Client: The target is arsenate reductase from Actinomycetes: MSERPSVLFVCVHNAGRSQMAAAFLAHLSGGRVDVRSAGSEPADQVNPAAVAAMAELGIDITAEKPKVLTDQAVIASDVVITMGCGDTCPFYPGKRYEDWVLDDPAGRGVDAVRPIRDEIRRRVESLVAELLPATAG

The starting antibody Fv, numbered sequentially along each chain, is: VH: QVQLKESGPGLVAPSQSLSITCTVSGFSLTKSNVHWVRQPPGKGLEWLGIINNNGQKFYDSALMSRLSISKDNSKSQVFLKMNSLQSTDTAMYYCASAVDIGIDYMEYWGQGTLVTVSA VL: DVLMTQTPLSLPVSLGDQASISCRSSQISKEPDVNYLVEWYLQKPGQSPKLLIYKNSNRYSGVPDRFSGSGSGTDFTLKISGVEAEDLGVYYCFQASEGTATFGGGTQLEIK

Predicted starting complex, target first:
């Protein structure tokens, strides 16, 4: 019997990319994945354009607050996905690390955020399929 | 089925270089991390380094000036190179990996290859 | 660098006894109350190591429930309730730290 997989999304501000990715993973996994997000230099609030873009898909992130990346968050996660934060994320050998190259939504309106949101959704769908294989024998 | 197999030179002279190949099957190197571990005869396990799924590399701090790890994803091979060999580098050398996303422990091990450093 | 100190180095037991192996990390945390993680491996004579416990207390698939791991912070323990002959060998703890990883020195479990 295995415990729930856990994923940490990290970007610089924890206000756009990592917040949208975390929300998609929580939604698409049906709560079967432990999801965290953080930023190396967290902003004061979630990007309003990201909030609006997620709301178009019925996903509410208005209660989320950007938070600083900690070693404990990395240690507690099986998979660490960086989204433009460079080498600021601590590395622990043996964990799965991925770097998702995505456009930065900061300072951009909803029209510019939508394609970033949609690419994140696509990557999260693929991640869910890897973490939660169907009832495989 | 998952397998890892080390292939090395057996006997190497001091001051020369060691090259060991870990050939894997049953999983993709683009989705796994591979550790290198050695064990001198009659002694304990020593972690040497790791190459991650994305190609990042980390080494034991005492050996890092002499170690190099690389891989060829298309050939399913991971390479360990160690320079300036000494008799104290005589050991069984292992590669070890996990195969599934979300696993960060050494689940599968090769059988090891003995390398003897002697004139 | 991080040092993993295992005690005892040799642990003679009778079959059916409980065995307890300690592992202590020299890890210095820059944050309060960090819960570092260890793995435990068993190496039987002539074999490659085999994973027993991961993330301090989770038994790997197929590992009997007489094996239990515990610990937090920098102090970790492996316990074996009712030692069987197949349990004999050398036990190693292992910890990944930032940028590196370290095995403990090993504990030889043997029949007295």
């Amino acid at each position: 019997m295995s415990e729930r997989p856990s994923v940490l999304f990290v970007c610089v501000h924890n206000a756009g990319r990592s917040q949208m990715a975390a929300a998609f993973l929580a939604h698409l996994s049906g709560g079967r994945v432990d999801v965290r997000s953080a930023g190396s230099e967290p902003a004061d609030q979630v990007n309003p354009a990201a909030v609006a873009a997620m709301a178009e898909l019925g996903i509410d992130i208005t209660a989320e607050k950007p938070k600083v990346l900690t070693d404990q968050a990395v240690i507690a996660s099986d998979v660490v996905i960086t989204m433009g934060c460079g080498d600021t994320c601590p590395f622990y050998p043996g964990k799965r690390y991925e770097d998702w190259v995505l456009d930065d939504p900061a300072g951009r309106g909803v029209d510019a955020v939508r394609p970033i949101r949609d690419e994140i959704r696509r990557r999260v769908e693929s991640l869910v399929a890897e973490l939660l294989p169907a009832t495989a024998g | 089925q998952v397998q890892l197999k080390e292939s090395g030179p057996g006997l190497v002279a001091p001051s020369q270089s060691l090259s060991i190949t870990c050939t894997v099957s049953g999983f993709s190197l683009t989705k796994s991390n591979v550790h290198w571990v050695r064990q001198p005869p009659g002694k304990g396990l020593e972690w040497l380094g790791i190459i991650n799924n994305n190609g990042q590399k980390f080494y034991d701090s005492a050996l890092m000036s002499r170690l190099s790890i690389s891989k060829d994803n298309s050939k399913s091979q991971v390479f360990l190179k160690m320079n300036s060999l000494q008799s104290t580098d005589t050991a069984m050398y292992y590669c070890a990996s996990a195969v599934d996303i979300g696993i960060d422990y050494m689940e599968y091990w090769g059988q090891g290859t003995l390398v003897t450093v002697s004139a | 660098d991080v040092l993993m100190t295992q005690t005892p180095l040799s642990l003679p037991v009778s079959l059916g006894d409980q065995a307890s192996i300690s592992c202590r990390s020299s890890q210095i945390s820059k944050e309060p109350d960090v819960n570092y993680l260890v793995e435990w491996y068993l190496q039987k004579p002539g074999q490659s190591p085999k994973l027993l416990i991961y993330k301090n207390s989770n038994r790997y698939s197929g590992v009997p429930d007489r094996f239990s791991g515990s610990g937090s912070g920098t102090d970790f323990t492996l316990k074996i309730s009712g030692v069987e002959a197949e349990d004999l060998g050398v036990y190693y703890c292992f910890q990944a730290s930032e940028g590196t990883a370290t095995f403990g020195g090993g504990t030889q479990l043997e029949i007295k």

Consultant: Every structure and effect on binding here is a computed prediction rather than a measurement.

Client: The first round swaps light leucine 37 to asparagine, serine 97 to isoleucine and glutamate 98 to tyrosine. Weaker or stronger?

Consultant: Much weaker, by prediction, so the starting design remains our template. There, light Leu37 rests against target Ile75, Ser97 skims target Phe91 to Pro93, and Glu98 meets target Pro90 and Tyr92. The variant has no reliable modelled placement, so contacts cannot explain the loss.

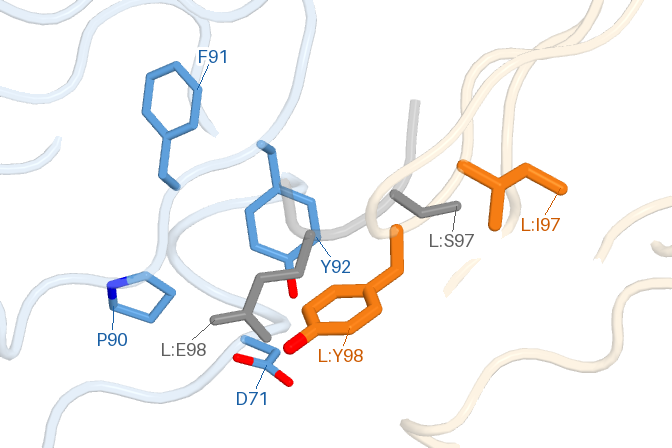
Light glutamate 98 to tyrosine and serine 97 to isoleucine, old side chains gray and new orange, with target Asp71, Pro90, Phe91 and Tyr92 in blue. Each close-up shows one of several predicted models, with close polar atoms joined by dashes; the description keeps to bonds found in a majority of the models.

Client: Explain what heavy isoleucine 50 to threonine does.

Consultant: It enhances predicted binding and enters the template. Both side chains in this CDR-H2 position touch target Pro93, but heavy Asn52 gains hydrogen bonds to the surrounding target backbone, while heavy Asn33 and Asp104 lose some contact. Smaller, polar threonine may let that loop settle better.

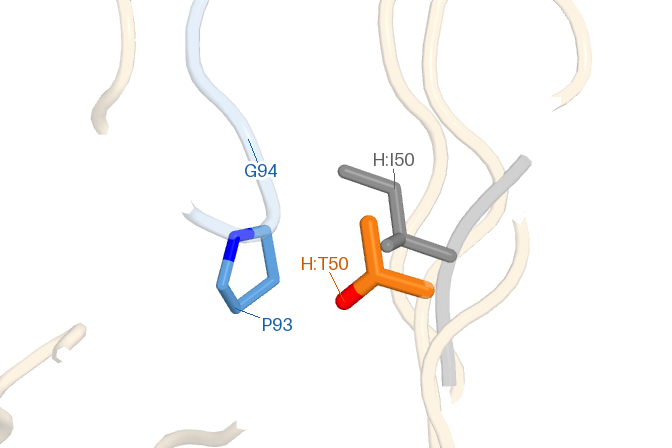
Heavy isoleucine 50 to threonine, with target Pro93 and Gly94.

Client: How do heavy aspartate 100 to threonine, aspartate 104 to glutamate and methionine 106 to phenylalanine alter the interaction?

Consultant: The modelled interaction is enhanced, and all three carry forward. Within CDR-H3, Glu104 keeps the salt bridge to target Lys95 and now lies against Gly94 and Lys95, plausibly through its longer reach. Positions 100 and 106 make no steady target contact, but could shape the loop, so credit stays with the group.

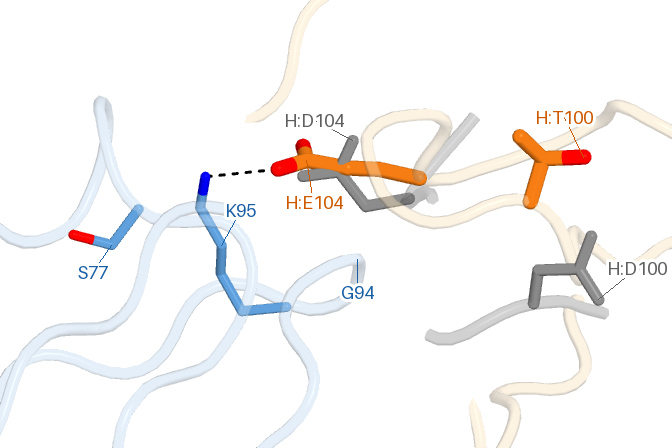
Heavy aspartate 104 to glutamate and aspartate 100 to threonine, with target Ser77, Gly94 and Lys95.

Client: Is a version with heavy threonine 50 to isoleucine, light tyrosine 36 to tryptophan and light serine 97 to glycine better than the template?

Consultant: No, it is predicted to be far poorer. Light Trp36 loses tyrosine's contact with target Ile75, and Gly97 only grazes target Tyr92. Heavy Ile50 still meets target Pro93, but heavy Trp47 no longer does. Undoing the earlier threonine gain probably contributes.

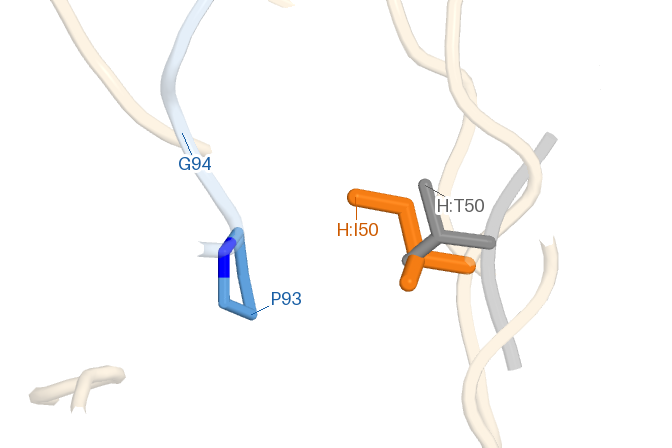
Heavy threonine 50 to isoleucine, with target Pro93 and Gly94.

Client: What is the expected effect of light tyrosine 36 to lysine?

Consultant: It is expected to diminish binding, so the template stands. The CDR-L1 tyrosine lies against Ile75 on a target helix, whereas lysine only brushes Ile75 and Tyr92. In this setting, a flexible, charged side chain seems a poor cover for that hydrophobic spot.

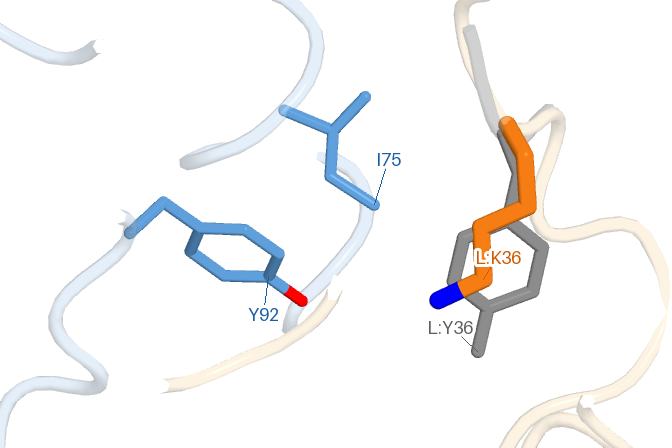
Light tyrosine 36 to lysine, with target Ile75 and Tyr92.

Client: Weaker or stronger with light glutamate 31 to serine, leucine 37 to alanine, tyrosine 54 to phenylalanine and glycine 99 to phenylalanine?

Consultant: Far weaker in the prediction. Light Ser31 hydrogen-bonds to target Gln72 but gives up glutamate's contacts with Thr70 and Asp71. Ala37 falls short of target Ile75, Phe54 loses a faint touch on target Glu3, and Phe99 loses the backbone hydrogen bond to target Phe91. Any of these could matter.

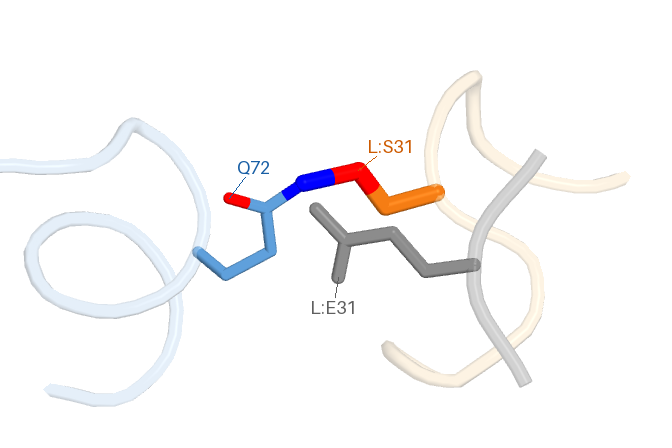
Light glutamate 31 to serine, with target Gln72 and the old binder laid onto the new pose.

Client: Explain the effect of heavy asparagine 33 to alanine with light glutamate 31 to valine, asparagine 58 to aspartate and glutamate 98 to tyrosine.

Consultant: They impair predicted binding. Heavy Ala33 cannot make asparagine's hydrogen bonds to the target backbone from Pro93 to Lys95. Light Asp58 loses the hydrogen bond to target Glu3, perhaps through charge repulsion. Light Val31 and Tyr98 both reach target Ile75, apparently without compensating.

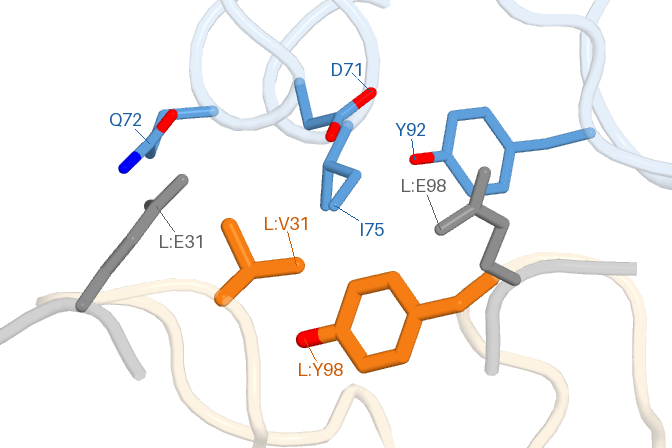
Light glutamate 31 to valine and glutamate 98 to tyrosine, with target Asp71, Gln72, Ile75 and Tyr92 and the old binder laid onto the new pose.

Client: How does light asparagine 35 to threonine alter the interaction?

Consultant: It leaves the predicted interaction essentially unaltered, and the template keeps asparagine. Both residues hydrogen-bond to target Gln72 through their own backbone, which probably makes the side chain unimportant.

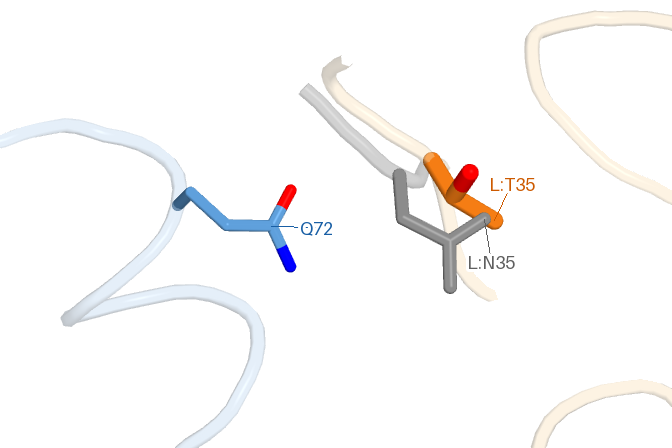
Light asparagine 35 to threonine, with target Gln72.

Client: Do heavy phenylalanine 58 to isoleucine, light leucine 37 to asparagine and light tyrosine 54 to asparagine make a better binder?

Consultant: No, a poorer one is predicted. Heavy Ile58 still meets target Phe91 and Pro93, though without an aromatic face. Polar light Asn37 scarcely reaches target Ile75, and light Asn54 loses its marginal contact with target Glu3. Thinner hydrophobic contact is a plausible cause.

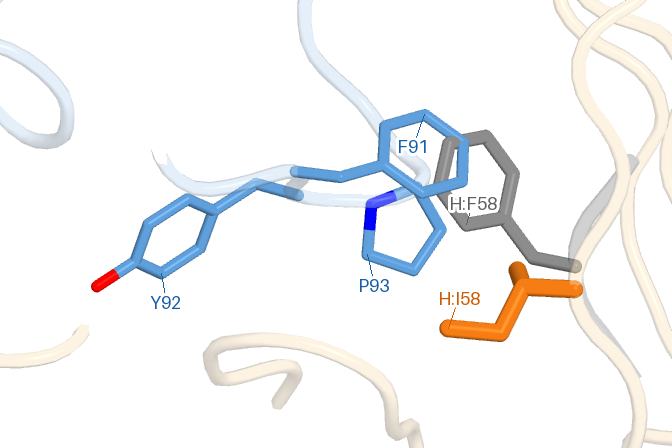
Heavy phenylalanine 58 to isoleucine, with target Phe91, Tyr92 and Pro93.

Client: What should I expect from heavy glycine 102 to proline with light tyrosine 54 to glycine, alanine 96 to valine and glycine 99 to proline?

Consultant: Expect sharply diminished binding. Heavy Pro102 gains contact with target Glu3, which light Gly54 no longer touches, and light Val96 sits closer against target Tyr92 and Pro93. But light Pro99, lacking an amide hydrogen, loses the backbone bond to target Phe91. Prolines in place of glycines may also strain both CDR3 loops.

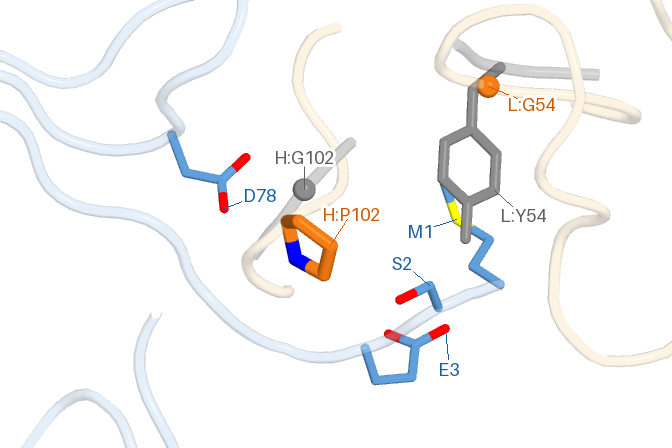
Heavy glycine 102 to proline and light tyrosine 54 to glycine, with target Met1, Ser2, Glu3 and Asp78.

Client: Weaker or stronger with light serine 57 to asparagine?

Consultant: Neither, by prediction, so serine stays. This CDR-L2 position has no lasting target contact with either side chain.

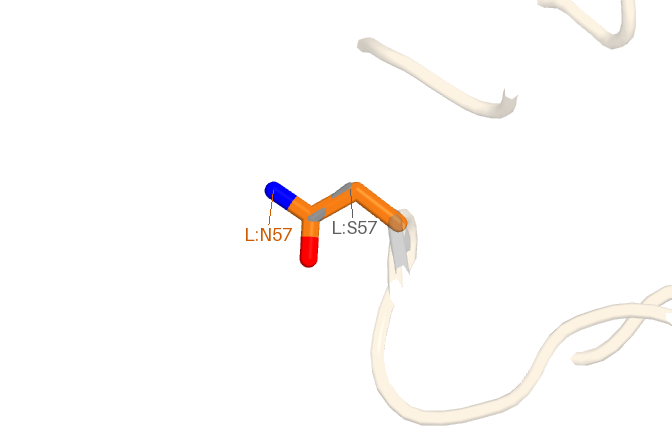
Light serine 57 to asparagine, with no target residue close enough to draw.

Client: Explain what heavy tyrosine 105 to phenylalanine does together with light valine 34 to methionine, asparagine 35 to threonine and tyrosine 36 to lysine.

Consultant: They enhance predicted binding, and all four join the template. Heavy Phe105 stays against target Pro93 and Gly94, giving up tyrosine's hydrogen bond. In the light chain, Met34 grazes target Ile75, while Thr35 and Lys36 disengage. Instead, light Pro32 meets target Asp71 and Ile75, Asp33's backbone bonds to target Gln72, and Glu31 no longer sits near the like-charged Asp71.

Alone, Thr35 is neutral and Lys36 unfavorable in the predictions, so the gain presumably comes from the other swaps or a collective rearrangement of CDR-L1.

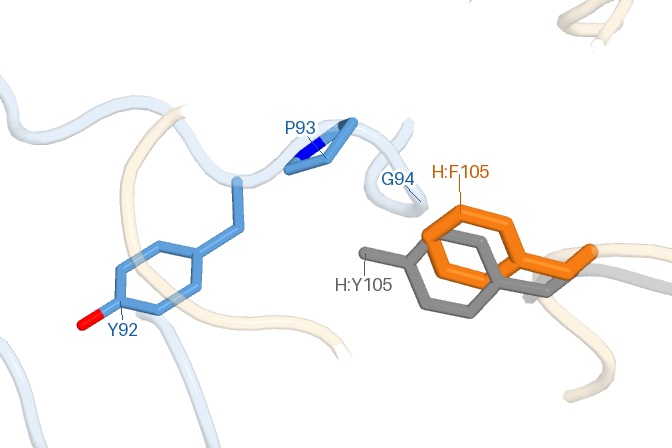
Heavy tyrosine 105 to phenylalanine, with target Tyr92, Pro93 and Gly94.

Client: How do heavy lysine 31 to glycine and light lysine 55 to threonine, glycine 99 to arginine and threonine 100 to glutamine alter the interaction?

Consultant: The computed interaction is about the same, so none is kept. Heavy Gly31 trades a salt bridge with target Glu130 for a backbone hydrogen bond to target Arg96. Light Thr55 loses salt bridges to target Glu3 and Asp78. Light Arg99 keeps the backbone bond to target Phe91 and adds packing there, while Gln100, like threonine, skims target Pro93. Gains and losses may cancel.

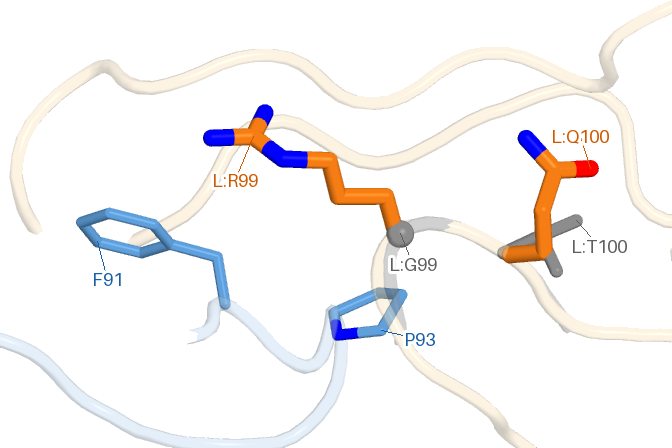
Light glycine 99 to arginine and threonine 100 to glutamine, with target Phe91 and Pro93.

Client: Is the binder better with heavy lysine 31 to leucine, asparagine 53 to serine and glycine 102 to glutamine, plus light aspartate 33 to tryptophan?

Consultant: No, it is predicted to be poorer. Heavy Leu31 forfeits the salt bridge to target Glu130, and Ser53 loses asparagine's contact with target Arg96 and hydrogen bond to Tyr97's backbone. Light Trp33 lets go of target Gln72. Heavy Gln102 newly engages target Glu3 and Pro5, seemingly too little in return.

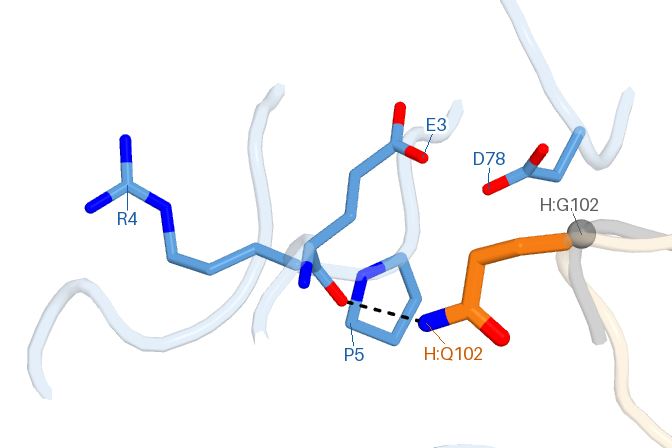
Heavy glycine 102 to glutamine, with target Glu3, Arg4, Pro5 and Asp78.

Client: What is the expected effect of light lysine 55 to isoleucine?

Consultant: It is expected to diminish binding, and lysine stays. Uncharged isoleucine loses the salt bridges to target Glu3 and Asp78, which suggests this acidic patch favors a positive partner. Threonine loses them too, but its companion swaps may mask the cost.

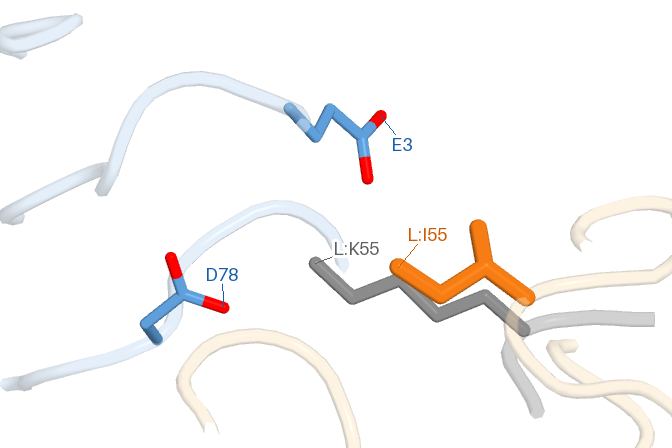
Light lysine 55 to isoleucine, with target Glu3 and Asp78.

Client: Weaker or stronger with heavy asparagine 54 to arginine and isoleucine 103 to threonine, plus light proline 32 to tyrosine and asparagine 58 to leucine?

Consultant: Neither, in the prediction, so the template holds. Heavy Arg54 makes fuller contact with target Tyr97, and position 103 remains off the interface. Light Tyr32 adds target Gln72 to proline's contacts, while Leu58 touches target Glu3 without asparagine's hydrogen bond. The added contact brings no evident net benefit.

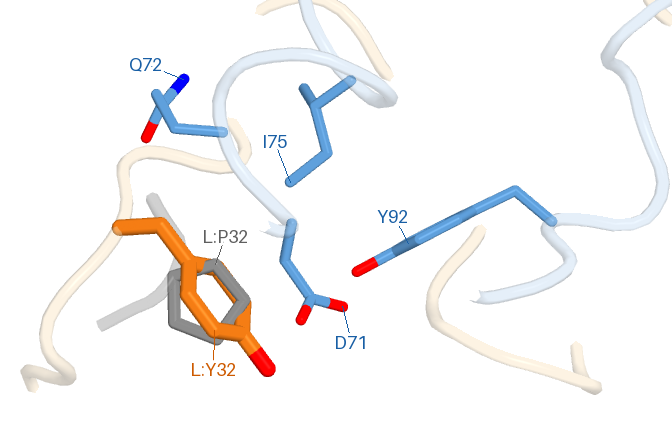
Light proline 32 to tyrosine, with target Asp71, Gln72, Ile75 and Tyr92.

Client: Which design is best overall?

Consultant: The template carrying heavy Thr50, Thr100, Glu104, Phe105 and Phe106 with light Met34, Thr35 and Lys36. It has a confidently modelled interface and is predicted to bind far better than the start: VH: QVQLKESGPGLVAPSQSLSITCTVSGFSLTKSNVHWVRQPPGKGLEWLGTINNNGQKFYDSALMSRLSISKDNSKSQVFLKMNSLQSTDTAMYYCASAVTIGIEFFEYWGQGTLVTVSA VL: DVLMTQTPLSLPVSLGDQASISCRSSQISKEPDMTKLVEWYLQKPGQSPKLLIYKNSNRYSGVPDRFSGSGSGTDFTLKISGVEAEDLGVYYCFQASEGTATFGGGTQLEIK

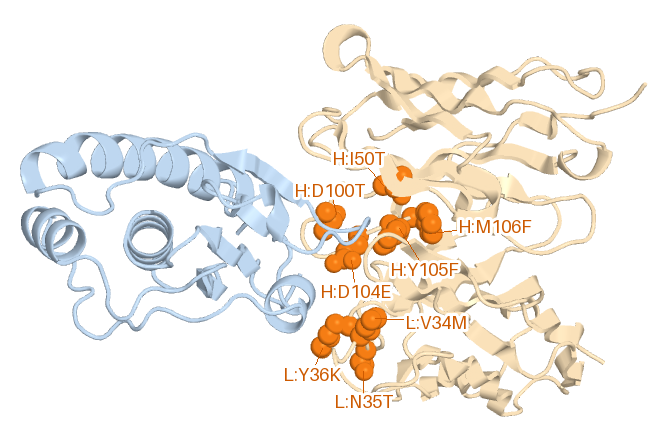
The whole final complex, target pale blue and binder pale orange, with side chains that differ from the start as orange spheres.

Client: What does this target want from a binder?

Consultant: The predictions favor a close fit around the target loop from Pro90 to Lys95. That means aromatics at heavy 47, 58 and 105 against Pro93, and threonine over isoleucine at heavy 50. Heavy Asn33, heavy Asn53 and light 99's backbone supply hydrogen bonds to the backbone of that loop and the following strand.

Around this core, they favor hydrophobic cover for target Ile75 from light Leu37 and Pro32, and for target Pro5 and Leu131 from heavy Ile101. They also favor matched charges: light Lys55 for target Glu3 and Asp78, heavy Glu104 for target Lys95 and, less clearly, heavy Lys31 for target Glu130.

They argue against isoleucine at light 55, and against lysine at light 36 without its companion swaps. More tentatively, since the evidence comes from grouped swaps, avoid small or polar residues at light 37, shortening heavy Asn33 or Asn53, and anything at light 99 that breaks its backbone bond to target Phe91.